The target is a DUF4288 domain-containing protein from Gammaproteobacteria.

Target sequence: MFWVIDTKVKVLPQSSLPQDGSTFYFGRSIVPDESRENAVARLTATLEEDFMLVEEVSRVATYDSQQWDTEADEDYETKESYEEARQTGGIVFGCFASELSMED

Starting nanobody, numbered sequentially along the chain: EVQLVESGGGVVQPGGSLRLSCAASGFTISRSQLYWYRQAAGIERELIASIDGFGNTYYVDSVKGRFTISRDNSENTMYLQMNSLRAEDTGLYYCAAFVMRTDPEDPFKTYWGQGTLVTVSS

In silico complex, binder last:
Amino acid sequence: MFWVIDTKVKVLPQSSLPQDGSTFYFGRSIVPDESRENAVARLTATLEEDFMLVEEVSRVATYDSQQWDTEADEDYETKESYEEARQTGGIVFGCFASELSMED
Amino acid sequence: EVQLVESGGGVVQPGGSLRLSCAASGFTISRSQLYWYRQAAGIERELIASIDGFGNTYYVDSVKGRFTISRDNSENTMYLQMNSLRAEDTGLYYCAAFVMRTDPEDPFKTYWGQGTLVTVSS
């Protein structure tokens, strides 16, 4: 089972993520797991290893090709992440958009 | 093997234009946070533009309105269109990508190109 998880993270200065002065970043990740709770916990722990602290989980859904099979850039990223997660069996992270880049 | 290769640098007159390219291999840029940095002599490398997988862009004030970041996912290549160039834009231009891997020992990594030189002189 593949979980589509949207997060708002606070990125601390120690993170390897290049930073533009934003406090919060937003990303979508795919987690292969049979448990919703375990999927969220594993994602949270992995992000924290790079000082990306989860402030909010805004979406948790199972991957459904009909829901993410549009031409929007967001759906294209989700579809590619799903295919990679299917092939590798691992967590796949999308881009983390900074709050400043979203306001421009 | 992840690689980023910049091209398109050169010598131009003030008011001129250049288009930089950053060809990526070893990963798909559609899911990556992509960046342009520049470094003038004696100064720390500075972020000047970024683009994410959703198409959101960020520019520092000194380049806003003159520079445009974009990407072509089918060619796995990012671009920086630089217009109305000024002497202060002279420097080494680097592309960078924040590439998240499933490897537990290195799940988050920033990769850098070698840099391409832009010289704006009369």
């Amino acid at each position: 089972m593949f979980w589509v998880i949207d997060t708002k993270v606070k990125v601390l200065p120690q993170s390897s993520l290049p930073q533009d002065g934003s406090t919060f970043y937003f990303g979508r990740s795919i987690v292969p797991d049979e448990s919703r709770e375990n999927a969220v916990a594993r994602l949270t722990a992995t992000l924290e290893e790079d000082f990306m602290l989860v402030e909010e989980v805004s979406r948790v859904a199972t991957y459904d090709s009909q829901q993410w099979d549009t031409e929007a850039d967001e759906d294209y990223e989700t579809k590619e992440s799903y295919e990679e997660a299917r092939q590798t069996g691992g967590i796949v992270f999308g881009c983390f958009a900074s709050e400043l880049s979203m306001e421009d | 093997e992840v690689q980023l290769v910049e091209s398109g640098g050169g010598v131009v007159q003030p008011g001129g234009s250049l288009r930089l390219s950053c060809a990526a291999s070893g990963f798909t840029i559609s899911r990556s946070q992509l960046y342009w940095y520049r470094q003038a002599a004696g100064i720390e490398r500075e972020l000047i533009a970024s683009i994410d997988g959703f198409g959101n862009t960020y520019y520092v004030d000194s380049v806003k309105g003159r520079f445009t970041i974009s990407r072509d996912n089918s060619e796995n290549t990012m671009y920086l269109q630089m217009n109305s160039l000024r002497a202060e834009d002279t420097g080494l231009y680097y592309c960078a990508a924040f590439v998240m891997r499933t490897d537990p020992e290195d799940p988050f990594k920033t990769y850098w190109g070698q840099g391409t030189l832009v010289t704006v002189s009369s």

Every structure and binding effect here comes from computation, not experiment.

## Variant 1: S30Y, F98M

In the binder's CDR1, S30 grazes target E77 and E80, while F98 in CDR3 rests on the target's S16–P18 loop. So here's the deal: this variant is predicted to bind worse than the starting design, which remains our reference. No reliable bound structure emerges. Methionine may cover the loop less well than a flat ring, but either substitution could be responsible.

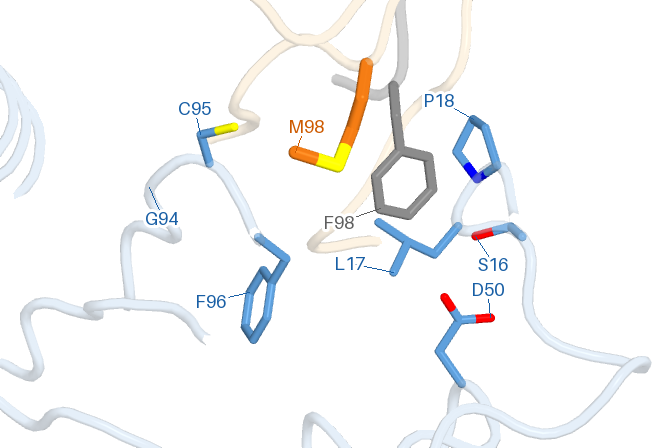
F98M beside target S16, L17 and P18, with the old side chain gray, the new one orange and target residues blue. In every panel, a dashed line is a polar contact in that particular model; the discussion ignores those that don't recur across predictions.

## Variant 2: S30R

Only S30 changes, at the edge of target helix residues E77 and E80. According to the prediction, S30R makes the binder better at holding the target, so this becomes the reference. R30 lies against target E77 and forms a salt bridge with it, though binder T102 loosens from target I91. A long, positive side chain probably suits acidic groups that serine hardly reaches.

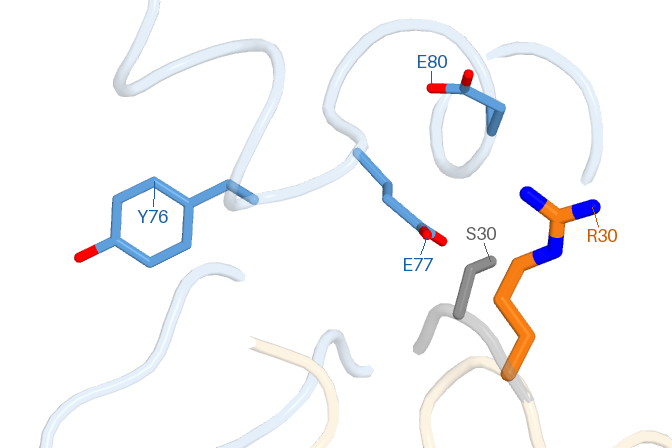
S30R near target Y76, E77 and E80.

## Variant 3: R31L, G53V, T110Q

R31 in CDR1 forms salt bridges with target E77 and E84, and G53 in CDR2 skims target C95. T110 in CDR3 hydrogen-bonds to the target's S16 backbone and touches its P18. Predicted affinity after these substitutions stands far below that of the reference. The new contacts are uncertain, but lost charge pairing is one plausible cause.

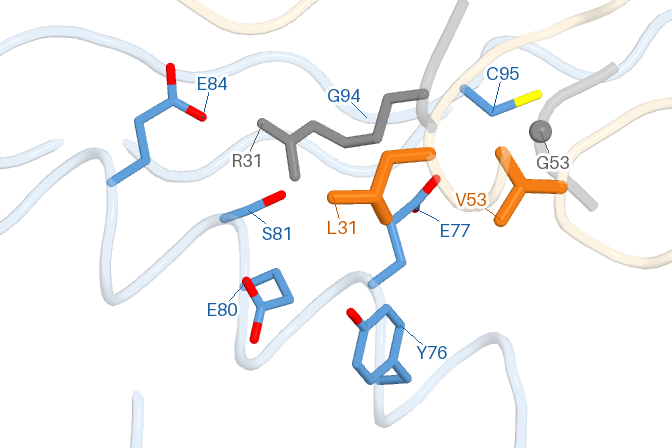
R31L and G53V with target E77, E84 and C95.

## Variant 4: F98W, F108P

Both phenylalanines belong to CDR3: F98 covers target S16–P18, and F108 meets target L47, D50 and F93. Judged against the reference, the pair confers diminished predicted binding. The variant cannot be placed with confidence. Tryptophan may be too bulky, or proline may sacrifice useful aromatic packing.

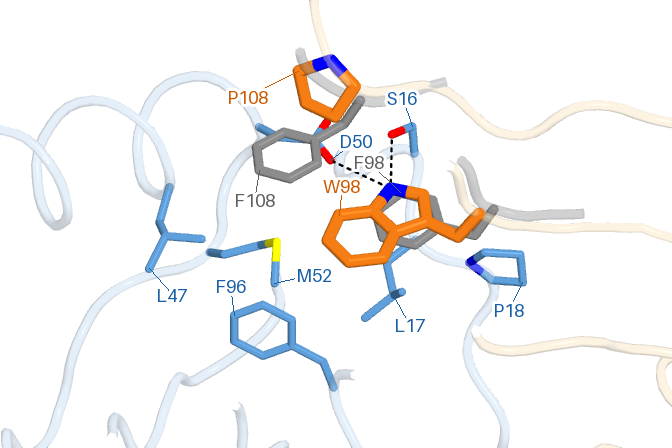
F98W and F108P among target P18, L47 and D50.

## Variant 5: R30S, N56R, M100P

R30 pairs with target E77, N56 in CDR2 touches target S101, and M100 in CDR3 lies across target F93, G94 and F96. Once these substitutions are in the sequence, affinity is expected to be lower. S30 holds no lasting contact, R56 merely brushes target A97 and M102, and P100 keeps only target F93. Binder F54 also changes partners, and binder Y35 loses a hydrogen bond. The missing salt bridge and thinner packing probably both contribute.

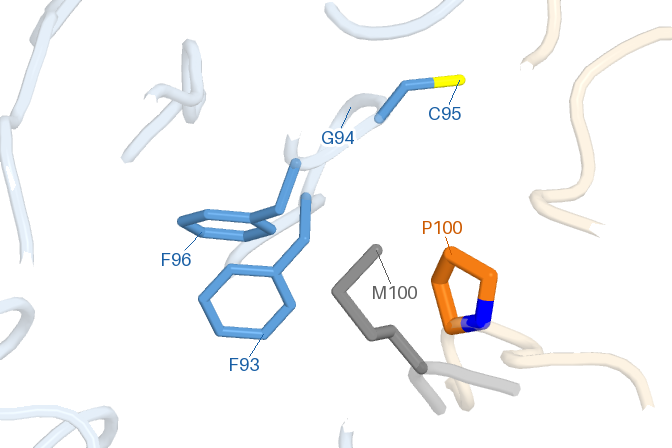
M100P against target F93, G94 and F96.

## Variant 6: F98M, F108N

These substitutions replace the rings lying on target S16–P18 and on target L47, D50 and F93. Here's the deal with this pair: modelled binding is worse. There is no trustworthy structure to inspect, but giving up aromatic surface, especially for small, polar asparagine, could leave hydrophobic target residues uncovered.

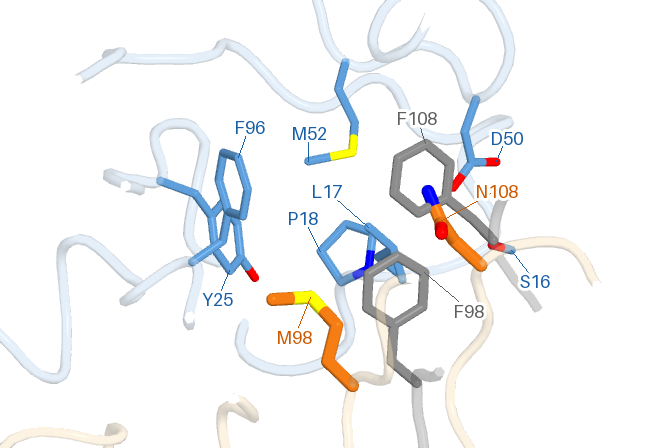
F98M and F108N near target L17, P18 and D50.

## Variant 7: Y35N, N56T, K109R

Y35 in CDR1 leans on target P18 and hydrogen-bonds to its backbone. N56 contacts target S101, and K109 in CDR3 just reaches target S16. The prediction says these substitutions make the binder far worse at holding the target. Its placement is unresolved, though N35 may be too short to do the tyrosine's job.

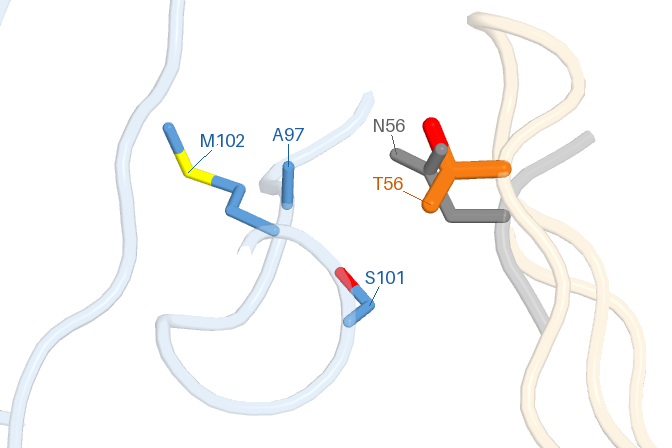
N56T beside target A97, S101 and M102.

## Variant 8: R31K, Y58H, T102N

R31 pairs with target E77 and E84. Y58 in CDR2 rests on target D20 and L100, hydrogen-bonding to the former's backbone, while T102 in CDR3 grazes target E84 and I91. Computed affinity stands above that of the reference, and all three substitutions carry forward.

K31 keeps the bridge to target E84, hydrogen-bonds to the target's F93 backbone and meets its C95. H58 contacts target D20, L100 and S101 and hydrogen-bonds to target D104. N102 stays peripheral, and binder R30 and F54 lose some packing. The shorter K31 and H58 may fit their surroundings better, but neither is tested alone.

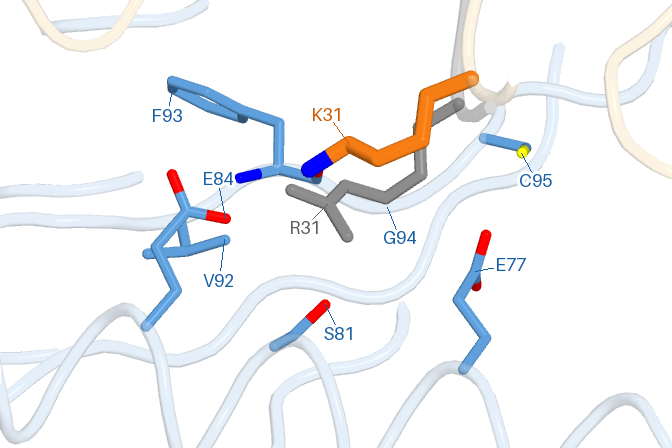
R31K with target E84, F93 and C95.

## Variant 9: N102Q, F108Y, T110V

In CDR3, N102 skims target E84 and T88, F108 meets target L47, D50 and F93, and T110 bonds to the target's S16 backbone. Against the new reference, this trio confers greatly diminished predicted binding. No dependable complex results. Valine lacks threonine's hydrogen-bonding hydroxyl, and tyrosine's added hydroxyl may sit poorly at 108.

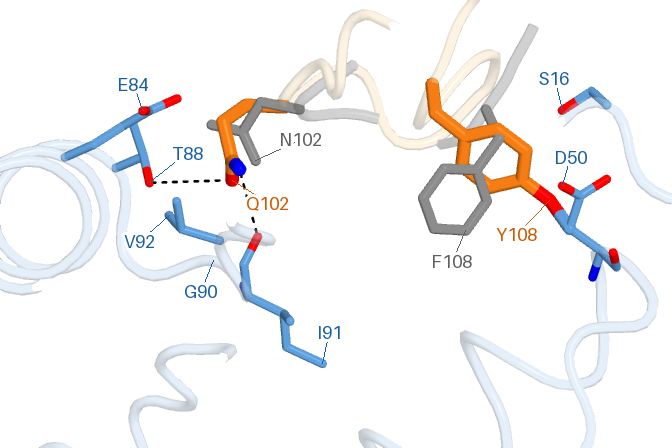
F108Y and N102Q near target D50, E84 and T88.

## Variant 10: K31N, N102P, K109L

K31 engages target E84, F93 and C95, whereas N102 and K109 make only glancing contact. With these substitutions in place, affinity is expected to be much lower. The binding geometry is unclear, but neutral asparagine cannot form the salt bridge, and proline might distort CDR3.

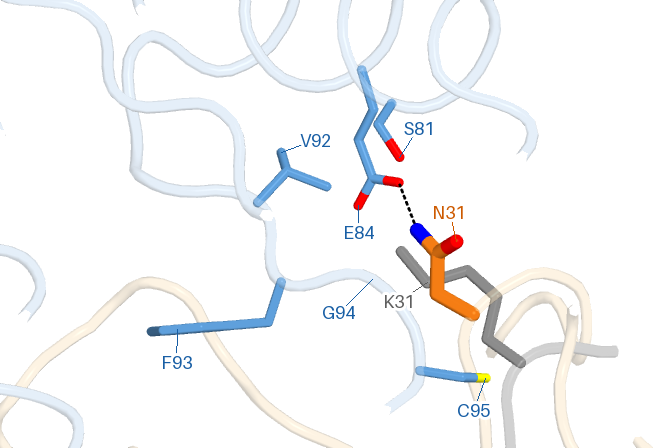
K31N beside target E84, F93 and C95.

## Variant 11: S50L, D52P, G53R

These CDR2 residues touch lightly: S50 at target D20, D52 at target F96, A97 and S101, and G53 at target C95. The deal here is that predicted binding is far worse. The slight original contacts don't explain it, and the new ones are unknown. Crowding or a strained loop is possible.

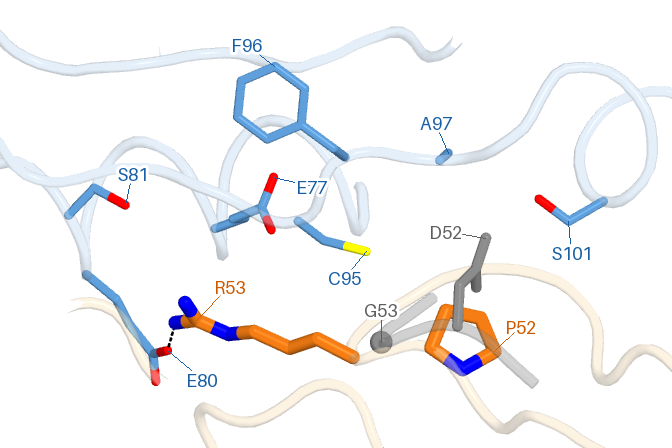
G53R and D52P near target C95, A97 and S101.

## Variant 12: F54Y, T57H

In CDR2, F54 sits against target E77, C95 and A97, and T57 brushes target S101 and D104. According to the prediction, the pair makes the binder better at holding the target, giving a new reference. Y54 preserves the packing and adds a hydrogen bond to target E77, while H57 stays marginal. The added hydroxyl is a plausible explanation, although the two effects aren't separated.

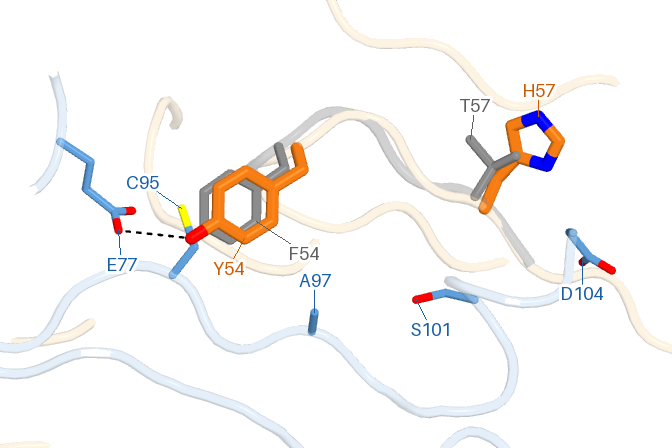
F54Y and T57H with target E77, A97 and D104.

## Variant 13: R101G, D103E, P104N

None of these CDR3 residues contacts the target consistently. Modelled affinity after the substitutions falls below that of the reference. Yet E103 gains a salt bridge to target R42 and hydrogen bonds to target I91, and N104 bonds to the target's T88 backbone. Meanwhile, K31 lets go of target F93 and C95, and T110 of target P18. Those losses may outweigh the gains.

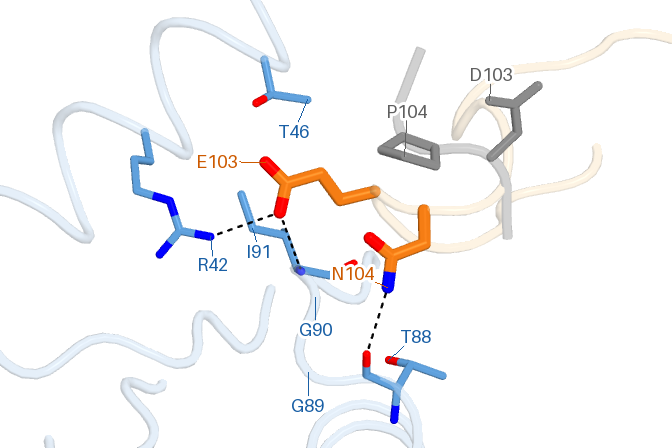
D103E and P104N near target R42, T88 and I91, with the old binder overlaid on the new pose.

## Variant 14: Y35E, H58Q, F98L

Y35 and F98 both hold the target loop around P18, while H58 spans target D20, L100, S101 and D104. Relative to the reference, these substitutions confer sharply diminished predicted binding. No convincing arrangement appears. Removing three rings probably costs packing, and E35 adds negative charge facing an already acidic site.

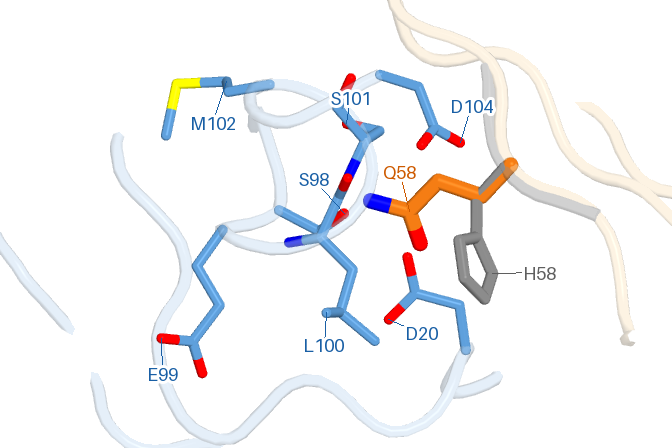
H58Q near target D20, L100 and D104, with the variant overlaid on the earlier design's pose.

## Variant 15: R30Y, Y35W, Y54N

R30 now pairs with target E80, Y35 bonds to the target's P18 backbone, and Y54 bonds to target E77. Once all three are replaced, computed affinity is far lower. The complex is too uncertain to read, but losing a positive charge and both original hydroxyls could explain the drop.

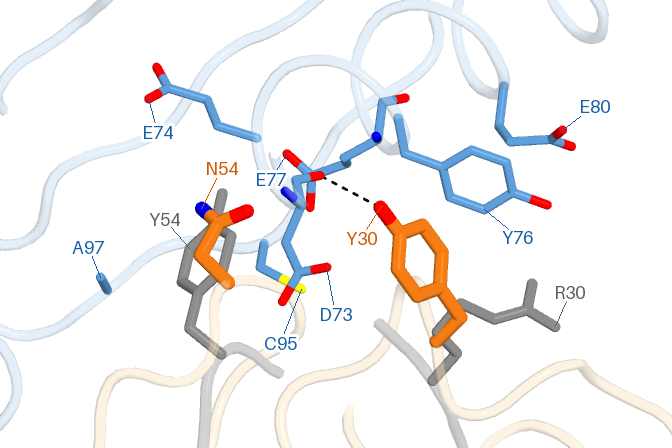
Y54N and R30Y among target E77, E80 and C95.

## Variant 16: R101G, D103E

R101 and D103, which lack stable target contacts, now change with binder P104 intact. Here's the deal: predicted binding is worse. G101 only grazes target F93, and E103 target G90. K31 again loses target C95, and M100 slips off target G94. Glycine may loosen CDR3 in both variants that carry it.

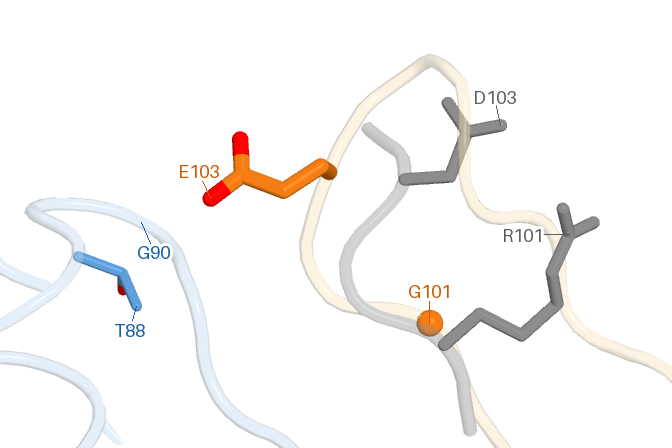
D103E and R101G with target T88 and G90.

## What this target wants

The best design is variant 12, carrying S30R, R31K, F54Y, T57H, Y58H and T102N. It is predicted to bind far better than the start, with moderate confidence in the modelled interface.

Final sequence: EVQLVESGGGVVQPGGSLRLSCAASGFTIRKSQLYWYRQAAGIERELIASIDGYGNHHYVDSVKGRFTISRDNSENTMYLQMNSLRAEDTGLYYCAAFVMRNDPEDPFKTYWGQGTLVTVSS

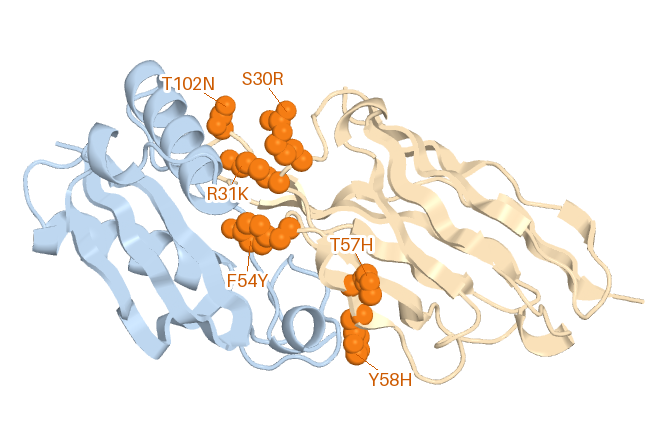
The whole complex, with the target pale blue, the binder pale orange and side chains changed from the start as orange spheres.

The predictions favor positive side chains at binder positions 30 and 31, near the target's acidic helix. Arginine at 30 has the cleanest support, since it is tested alone. In CDR2, they favor rings that can also hydrogen-bond: Y54 to target E77, and H58 to target D104.

They also favor keeping Y35, F98 and T110's hydroxyl against the target's S16–P18 loop, and hydrophobic M100 and F108 around target F93, though that evidence comes from combined substitutions. They argue against stripping these rings or charges, crowding positions 50–53, introducing loop prolines, and gaining peripheral CDR3 contacts at the expense of established ones.